# Mutants of a minibinder against an HNH nuclease domain-containing protein

The target was an HNH nuclease domain-containing protein from Mycoplasmatota, possibly a single domain of it.

Target sequence: MALINQKKAMEIWEFWLGNKTEDKDFAGRRIVKSAYNVRNSVCGWNIDHLIPITKGGKTTYGNCYPINIKTNEIKADQTTWTDNNTRWQVQKIEPTEYENSDGSTSLVKTYNYIPIDQD

Starting binder: MREVEYKGETWQVESKDPNISDEEIRKQADIAMEVAERVGKKLDIDPGLLSLDLSEGEVDYKGLFFDVDIEMKNPSIEELVEKVLKALKKL

Predicted complex (target, then binder):
Amino acid sequence: MALINQKKAMEIWEFWLGNKTEDKDFAGRRIVKSAYNVRNSVCGWNIDHLIPITKGGKTTYGNCYPINIKTNEIKADQTTWTDNNTRWQVQKIEPTEYENSDGSTSLVKTYNYIPIDQD
Amino acid sequence: MREVEYKGETWQVESKDPNISDEEIRKQADIAMEVAERVGKKLDIDPGLLSLDLSEGEVDYKGLFFDVDIEMKNPSIEELVEKVLKALKKL
């Protein structure tokens, strides 16, 4: 069972977005850092597991991304779905490098939201 | 994905068991929090920087991911702490 609270969500935000206070998610919906889990906000966001836990996904930086709550509701547990007339698919991309505490480098399996043809 | 109120905060929850109750989620969160507190004290680290998925044998600390070999049925908190500490020996 994977558990994500505000502190973990902020770690994931900072990993991908650094010191930004706002951005747009992959679908073009606004996300504002201070609006974590604010469901009645047009800029509220939470964490998506790109590959869902139920499909073998892990709670790792390469599989977790901040997205708008509406975007997350539309995607749900799907790995292929339609949002605003675009067909999306979760695809594995080049691994992300990050530095371990002992100075070594790790490669983390990384996924992204990829627009695909509907044909 | 579900949301569960836990200790005054909304948590995002994902489980392989789609029928898990909110009460069971909170019980597992209590265990994970206690394990994180004890591990943090023993390693002199902030337990809030630990993310534990003990049902999957997984620990994250500051972006470092560790597999934890938990093969025991109904392990005690002390047994869980020992297993997590062994997995974090690289720290």

All structures and binding effects here were computed, and would need to be confirmed by experiment.

## The binder's sheet and flanking residues

The first mutant combined I25D, L49K and D53W. In the parent, the best design so far, I25 and D53 lay against target M1, D53 also hydrogen-bonded to its backbone, and L49 rested on target K7. Carrying these mutations, the binder was predicted to be far weaker. No reliable complex emerged. Charge or bulk beside target M1, or a lysine facing target K7, could each have been responsible.

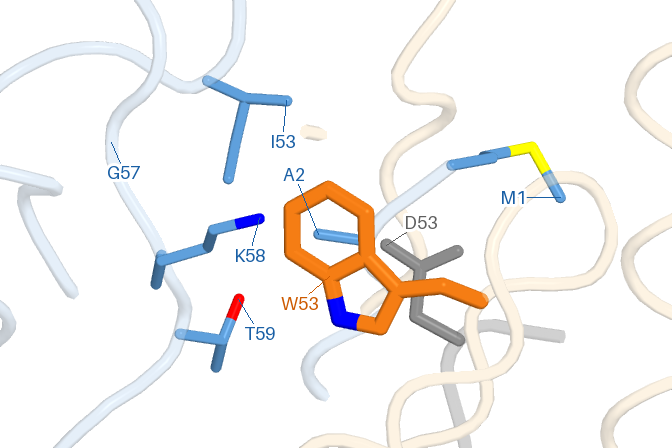
Binder D53W, laid onto the parent's pose near target M1, A2, I53 and K58, with the old side chain gray, the new one orange and target residues blue. Dashes in these pictures mark polar contacts in a single prediction; the discussion ignores those that don't recur across predictions.

E3L, E9K and E58L replaced three glutamates: E3 formed a salt bridge with target R39, E9 hydrogen-bonded to the backbone of target Q6, and E58 paired with target K58. Predicted binding went down sharply. The binder had no dependable placement, plausibly because it had shed acidic groups facing a basic surface.

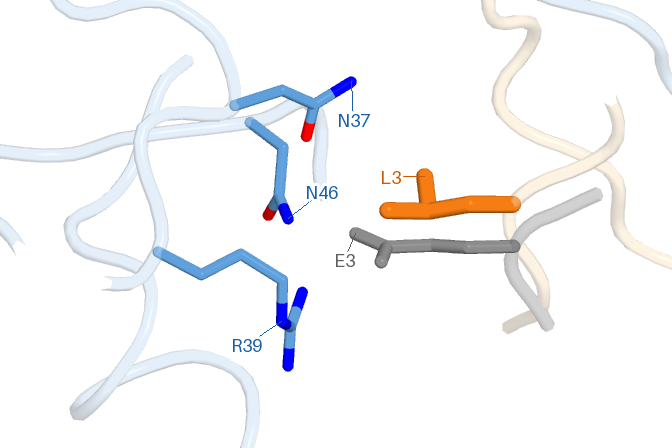
Binder E3L beside target N37, R39 and N46.

Q12F altered a strand 2 residue that paired backbones with target I4, packed against target N46 and I47, and hydrogen-bonded to target Y36 and the I47 backbone. Modelling placed the mutant far below the parent. Its docking was uncertain. A phenyl ring cannot make glutamine's side-chain hydrogen bonds and may have been too bulky.

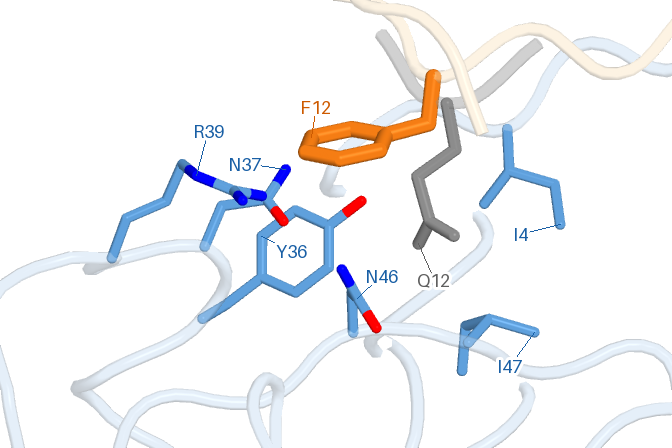
Binder Q12F among target I4, Y36, N46 and I47.

S15R enlarged a loop residue that touched target M1. With it, the binder was probably weaker than the parent. Arginine still met target M1, but binder E14 lost its hydrogen bond to target H49, suggesting that the long side chain disturbed its neighbor.

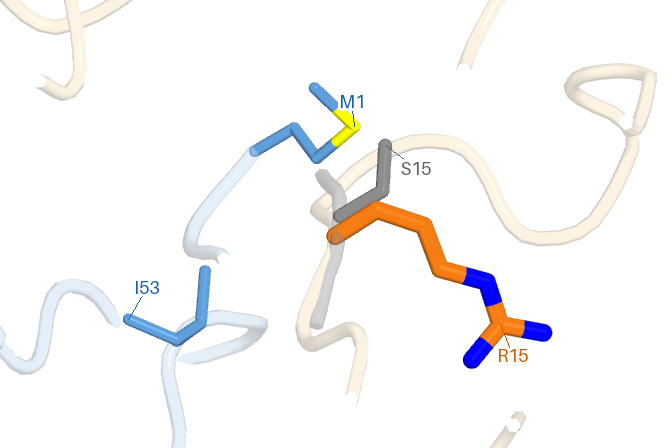
Binder S15R near target M1 and I53.

E9L removed the glutamate bonded to the target Q6 backbone, while L91A shortened a residue that grazed target S101. Computed binding fell steeply. No convincing pose was found. E9 had now been replaced in two much weaker mutants, which hinted at a role for it, though neither isolated the change.

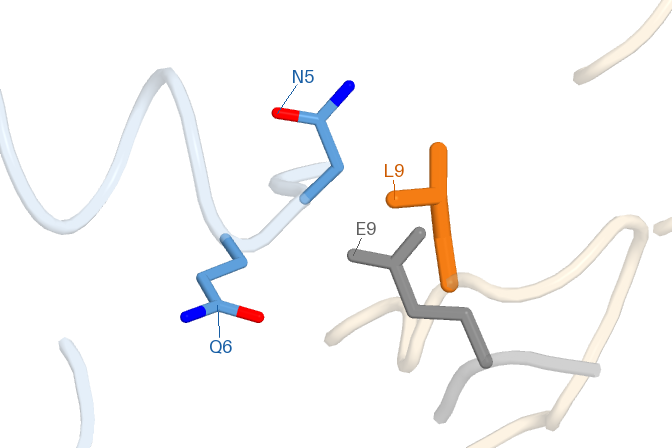
Binder E9L beside target N5 and Q6.

## Helix 1 and the target's N-terminal segment

M33L changed a helix 1 residue with no persistent target contact. The calculation placed it above the parent, and it was carried forward. Leucine made no lasting contact either, and binder E9 lost its bond to target Q6, so the interface did not explain the gain. Better packing within the binder was one possibility.

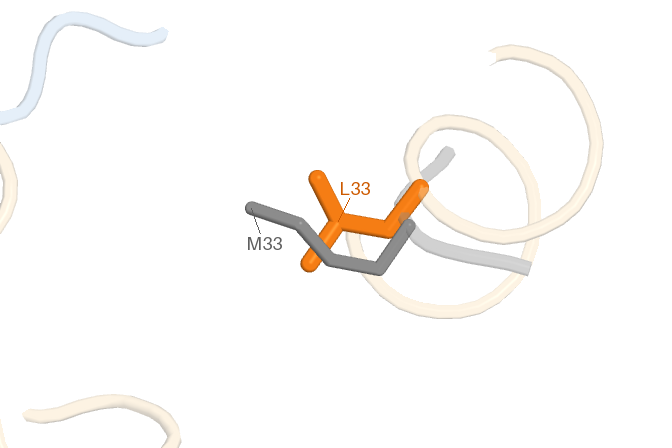
Binder M33L, with no target residue close enough to draw.

M1H, D46E, S51N and D53I came together. Binder M1 had brushed target R39, N46 and N72, and S51 target K8; D46 formed a salt bridge with target K7, and D53 held target M1. This mutant was expected to bind far more weakly. H1 gained a hydrogen bond to target N72 and N51 packed against target K8, but the salt bridge and the D53 hydrogen bond vanished, and binder F65 left target K58. These losses presumably outweighed the gains.

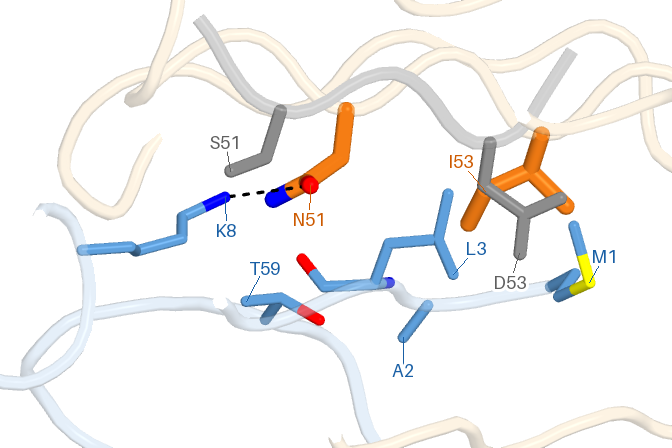
Binder D53I and S51N near target M1, A2, L3 and K8.

Q12E charged the glutamine bonded to target Y36 and I47, and G48A added a methyl group where the binder skimmed target K7. Predicted binding went down. E12 kept the hydrogen bonds and A48 packed against target K7, so the contacts offered little explanation. Burying a charge or restricting the glycine loop may have been costly.

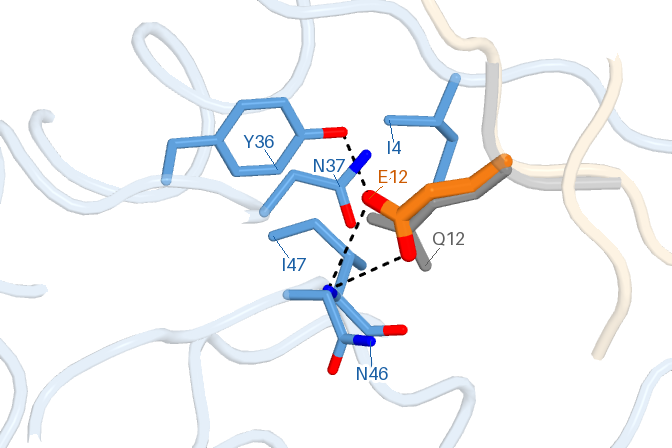
Binder Q12E among target I4, Y36, N46 and I47.

S15M replaced the serine next to target M1 with a hydrophobic residue. Modelling put it far below the parent. The contact with target M1 persisted and revealed no cause, but together with S15R the result suggested that this loop position suited a small side chain.

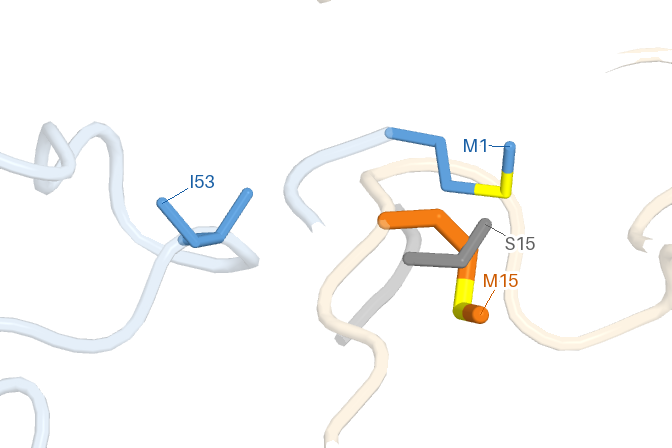
Binder S15M near target M1 and I53.

E3Q, A29I and L49D were combined next. E3 had paired with target R39, A29 had only approached target M1 and L3, and L49 now lay at the fringe of target E11. Carrying all three, the binder was probably stronger, and it became the parent. Q3 hydrogen-bonded to target N37 while resting on R39, I29 packed against target L3, and D49 formed a salt bridge with target K7, to which binder G48 also bonded. Binder I25 and D53 released target M1, with D53 now against target A2. Fuller hydrophobic packing and charge pairing could both have helped.

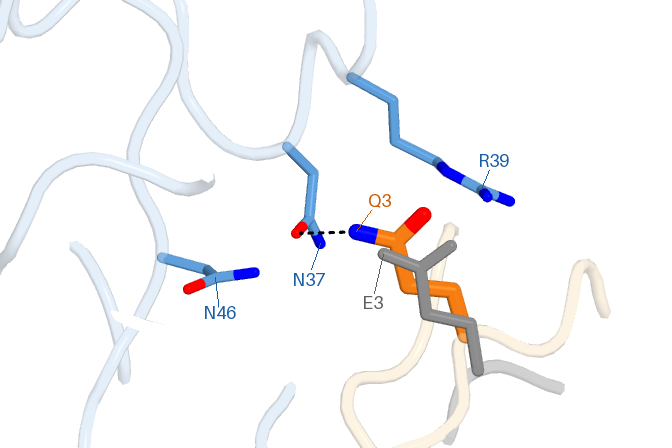
Binder E3Q beside target N37, R39 and N46.

## Around target I53, K58 and D102

E14Q, D49N and E56Y removed three negative charges. E14 had hydrogen-bonded to target H49 and paired backbones with target A2, D49 had engaged target K7, and E56 had touched target M1 and I53, bonding to the M1 backbone. Computed binding dropped greatly. Q14 kept the backbone pairing but traded target H49 for the I53 backbone, N49 lost the salt bridge, and Y56 packed without hydrogen bonding. The combined loss of polar anchors was a likely cause.

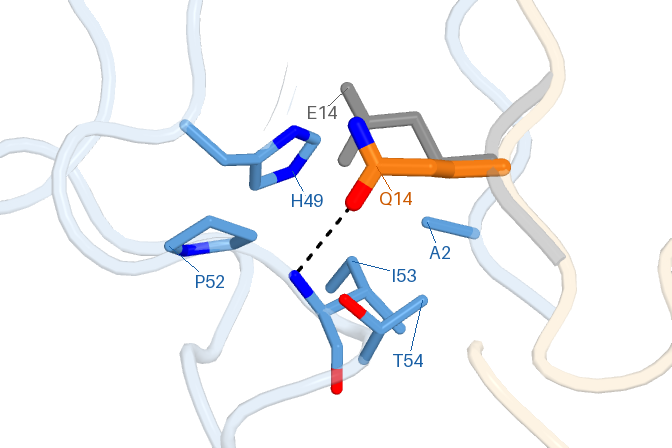
Binder E14Q near target A2, H49 and I53.

E58S shortened the glutamate lying along target K58. The prediction placed it below the parent. Serine made no stable contact, and binder D53 and E56 lost their hydrogen bonds to the backbones of target L3 and M1. The glutamate's reach and charge apparently helped to seat this side of the sheet.

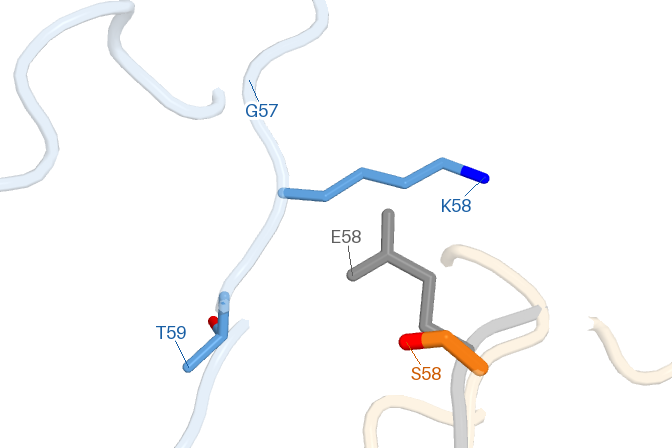
Binder E58S beside target G57, K58 and T59.

T10I and L64R changed residues resting on target N37 and N100, respectively. With this pair, the binder was predicted to be stronger, and both mutations were retained. I10 touched the target only lightly, whereas R64 kept the contact with target N100 and added a salt bridge to D102. That bridge was the most evident explanation, although neither mutation was tested alone.

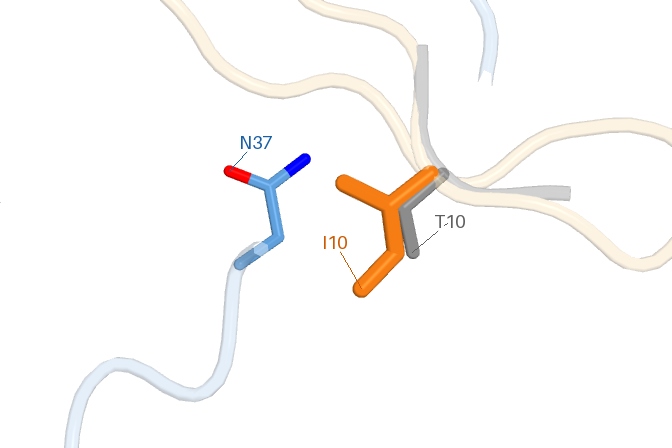
Binder T10I beside target N37.

## The binder's N-terminal strands

M1T, D67E, S76T and K86E followed. Binder M1 had grazed target N46 and N72, D67 had paired with target K58, and S76 and K86 had no regular target contact. Predicted binding went up, making this mutant the parent. The T1 backbone bonded to target R39, E67 preserved the salt bridge, and T76 and E86 stayed clear of the interface. Binder Q3 exchanged a hydrogen bond to target R39 for closer engagement with N37, E9 packed against target N5, and E14 lost its bond to target H49. A better-seated strand 1 may have accounted for the gain.

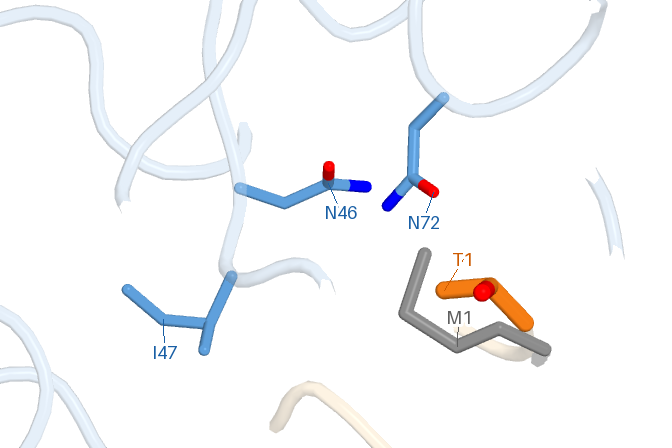
Binder M1T near target N46, I47 and N72.

Q3L, I20Y, D46Y and E56W introduced hydrophobic or aromatic residues. Q3 had hydrogen-bonded to target N37 and E56 to the target M1 backbone, while I20 and D46 had only brushed target M1 and K7, respectively. Modelling placed the mutant far below the parent. L3, Y20 and W56 all packed against the target, but Y46 did not. The Q3 and E56 hydrogen bonds disappeared, as did those from binder T1, E9 and I10. Added packing seemingly could not replace this polar network.

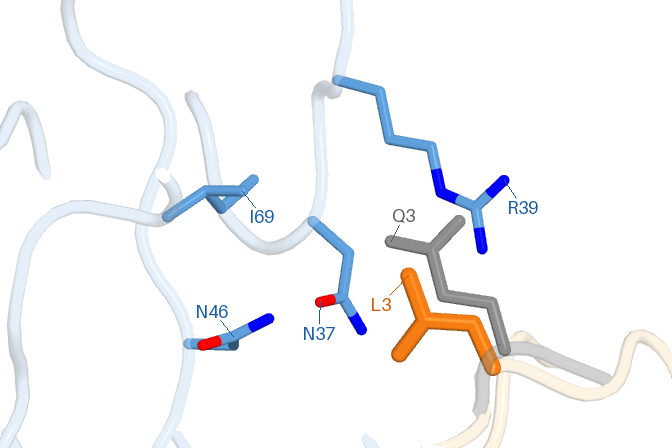
Binder Q3L beside target N37, R39 and N46.

R2Y, Q12K, K16E and D46E were made together. R2 and D46 had skimmed target R39 and K7, respectively, Q12 had bonded to target Y36 and I47, and K16 had rested on target I53 and T54. The resulting binder was probably far weaker. K12 lost target Y36 and bonded to H49, E16 retained only target T54, and Y2 and E46 made no lasting contact. Despite new polar contacts from binder E14 and E58, the T1 bond to target R39 and the Q3 bond to the N37 backbone were lost. Disruption around position 12 and strand 1 was a plausible cause.

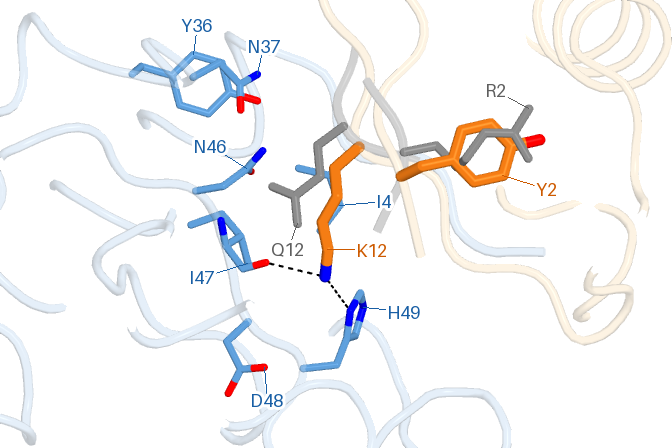
Binder Q12K and R2Y, with target I4, Y36, N46, I47 and H49.

## The interface as a whole

The best design carried M1T, E3Q, T10I, A29I, M33L, L49D, L64R, D67E, S76T and K86E. It was predicted to bind far better than the starting design, with a confidently modelled interface.

Final binder: TRQVEYKGEIWQVESKDPNISDEEIRKQIDIALEVAERVGKKLDIDPGDLSLDLSEGEVDYKGRFFEVDIEMKNPTIEELVEKVLEALKKL

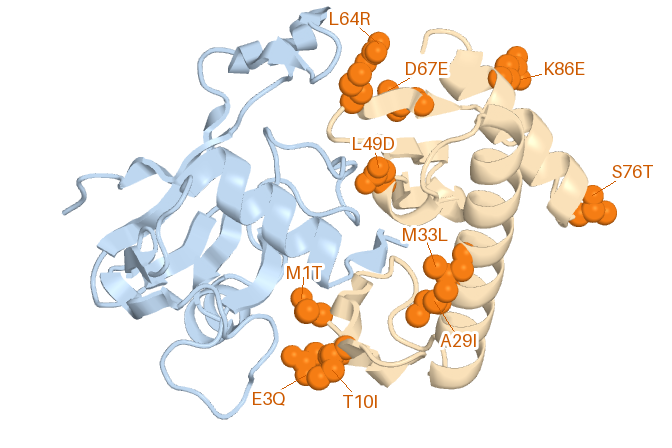
The final complex, with the target pale blue, the binder pale orange and side chains that differ from the start as orange spheres.

The predictions favored a binder whose strand 2 paired with the target's N-terminal strand, through backbone bonds from binder Q12 and E14 to target I4 and A2. Glutamine suited position 12, where it also bonded to target Y36 and I47. Hydrophobic binder residues W11, V13 and I29 covered target L3, with V13 also on M1, while F65 lay against target residues 58 to 60.

Around this core, the favored designs matched polar partners: binder Q3 with target N37, D49 with K7, D60 with K8, E58 and E67 with K58, and R64 with D102. The predictions argued against long side chains at binder position 15, serine at 58 and substitution of Q12. They also disfavored replacing the acidic residues at 9, 53 and 56, or placing leucine at 3, although that evidence came only from combined mutations.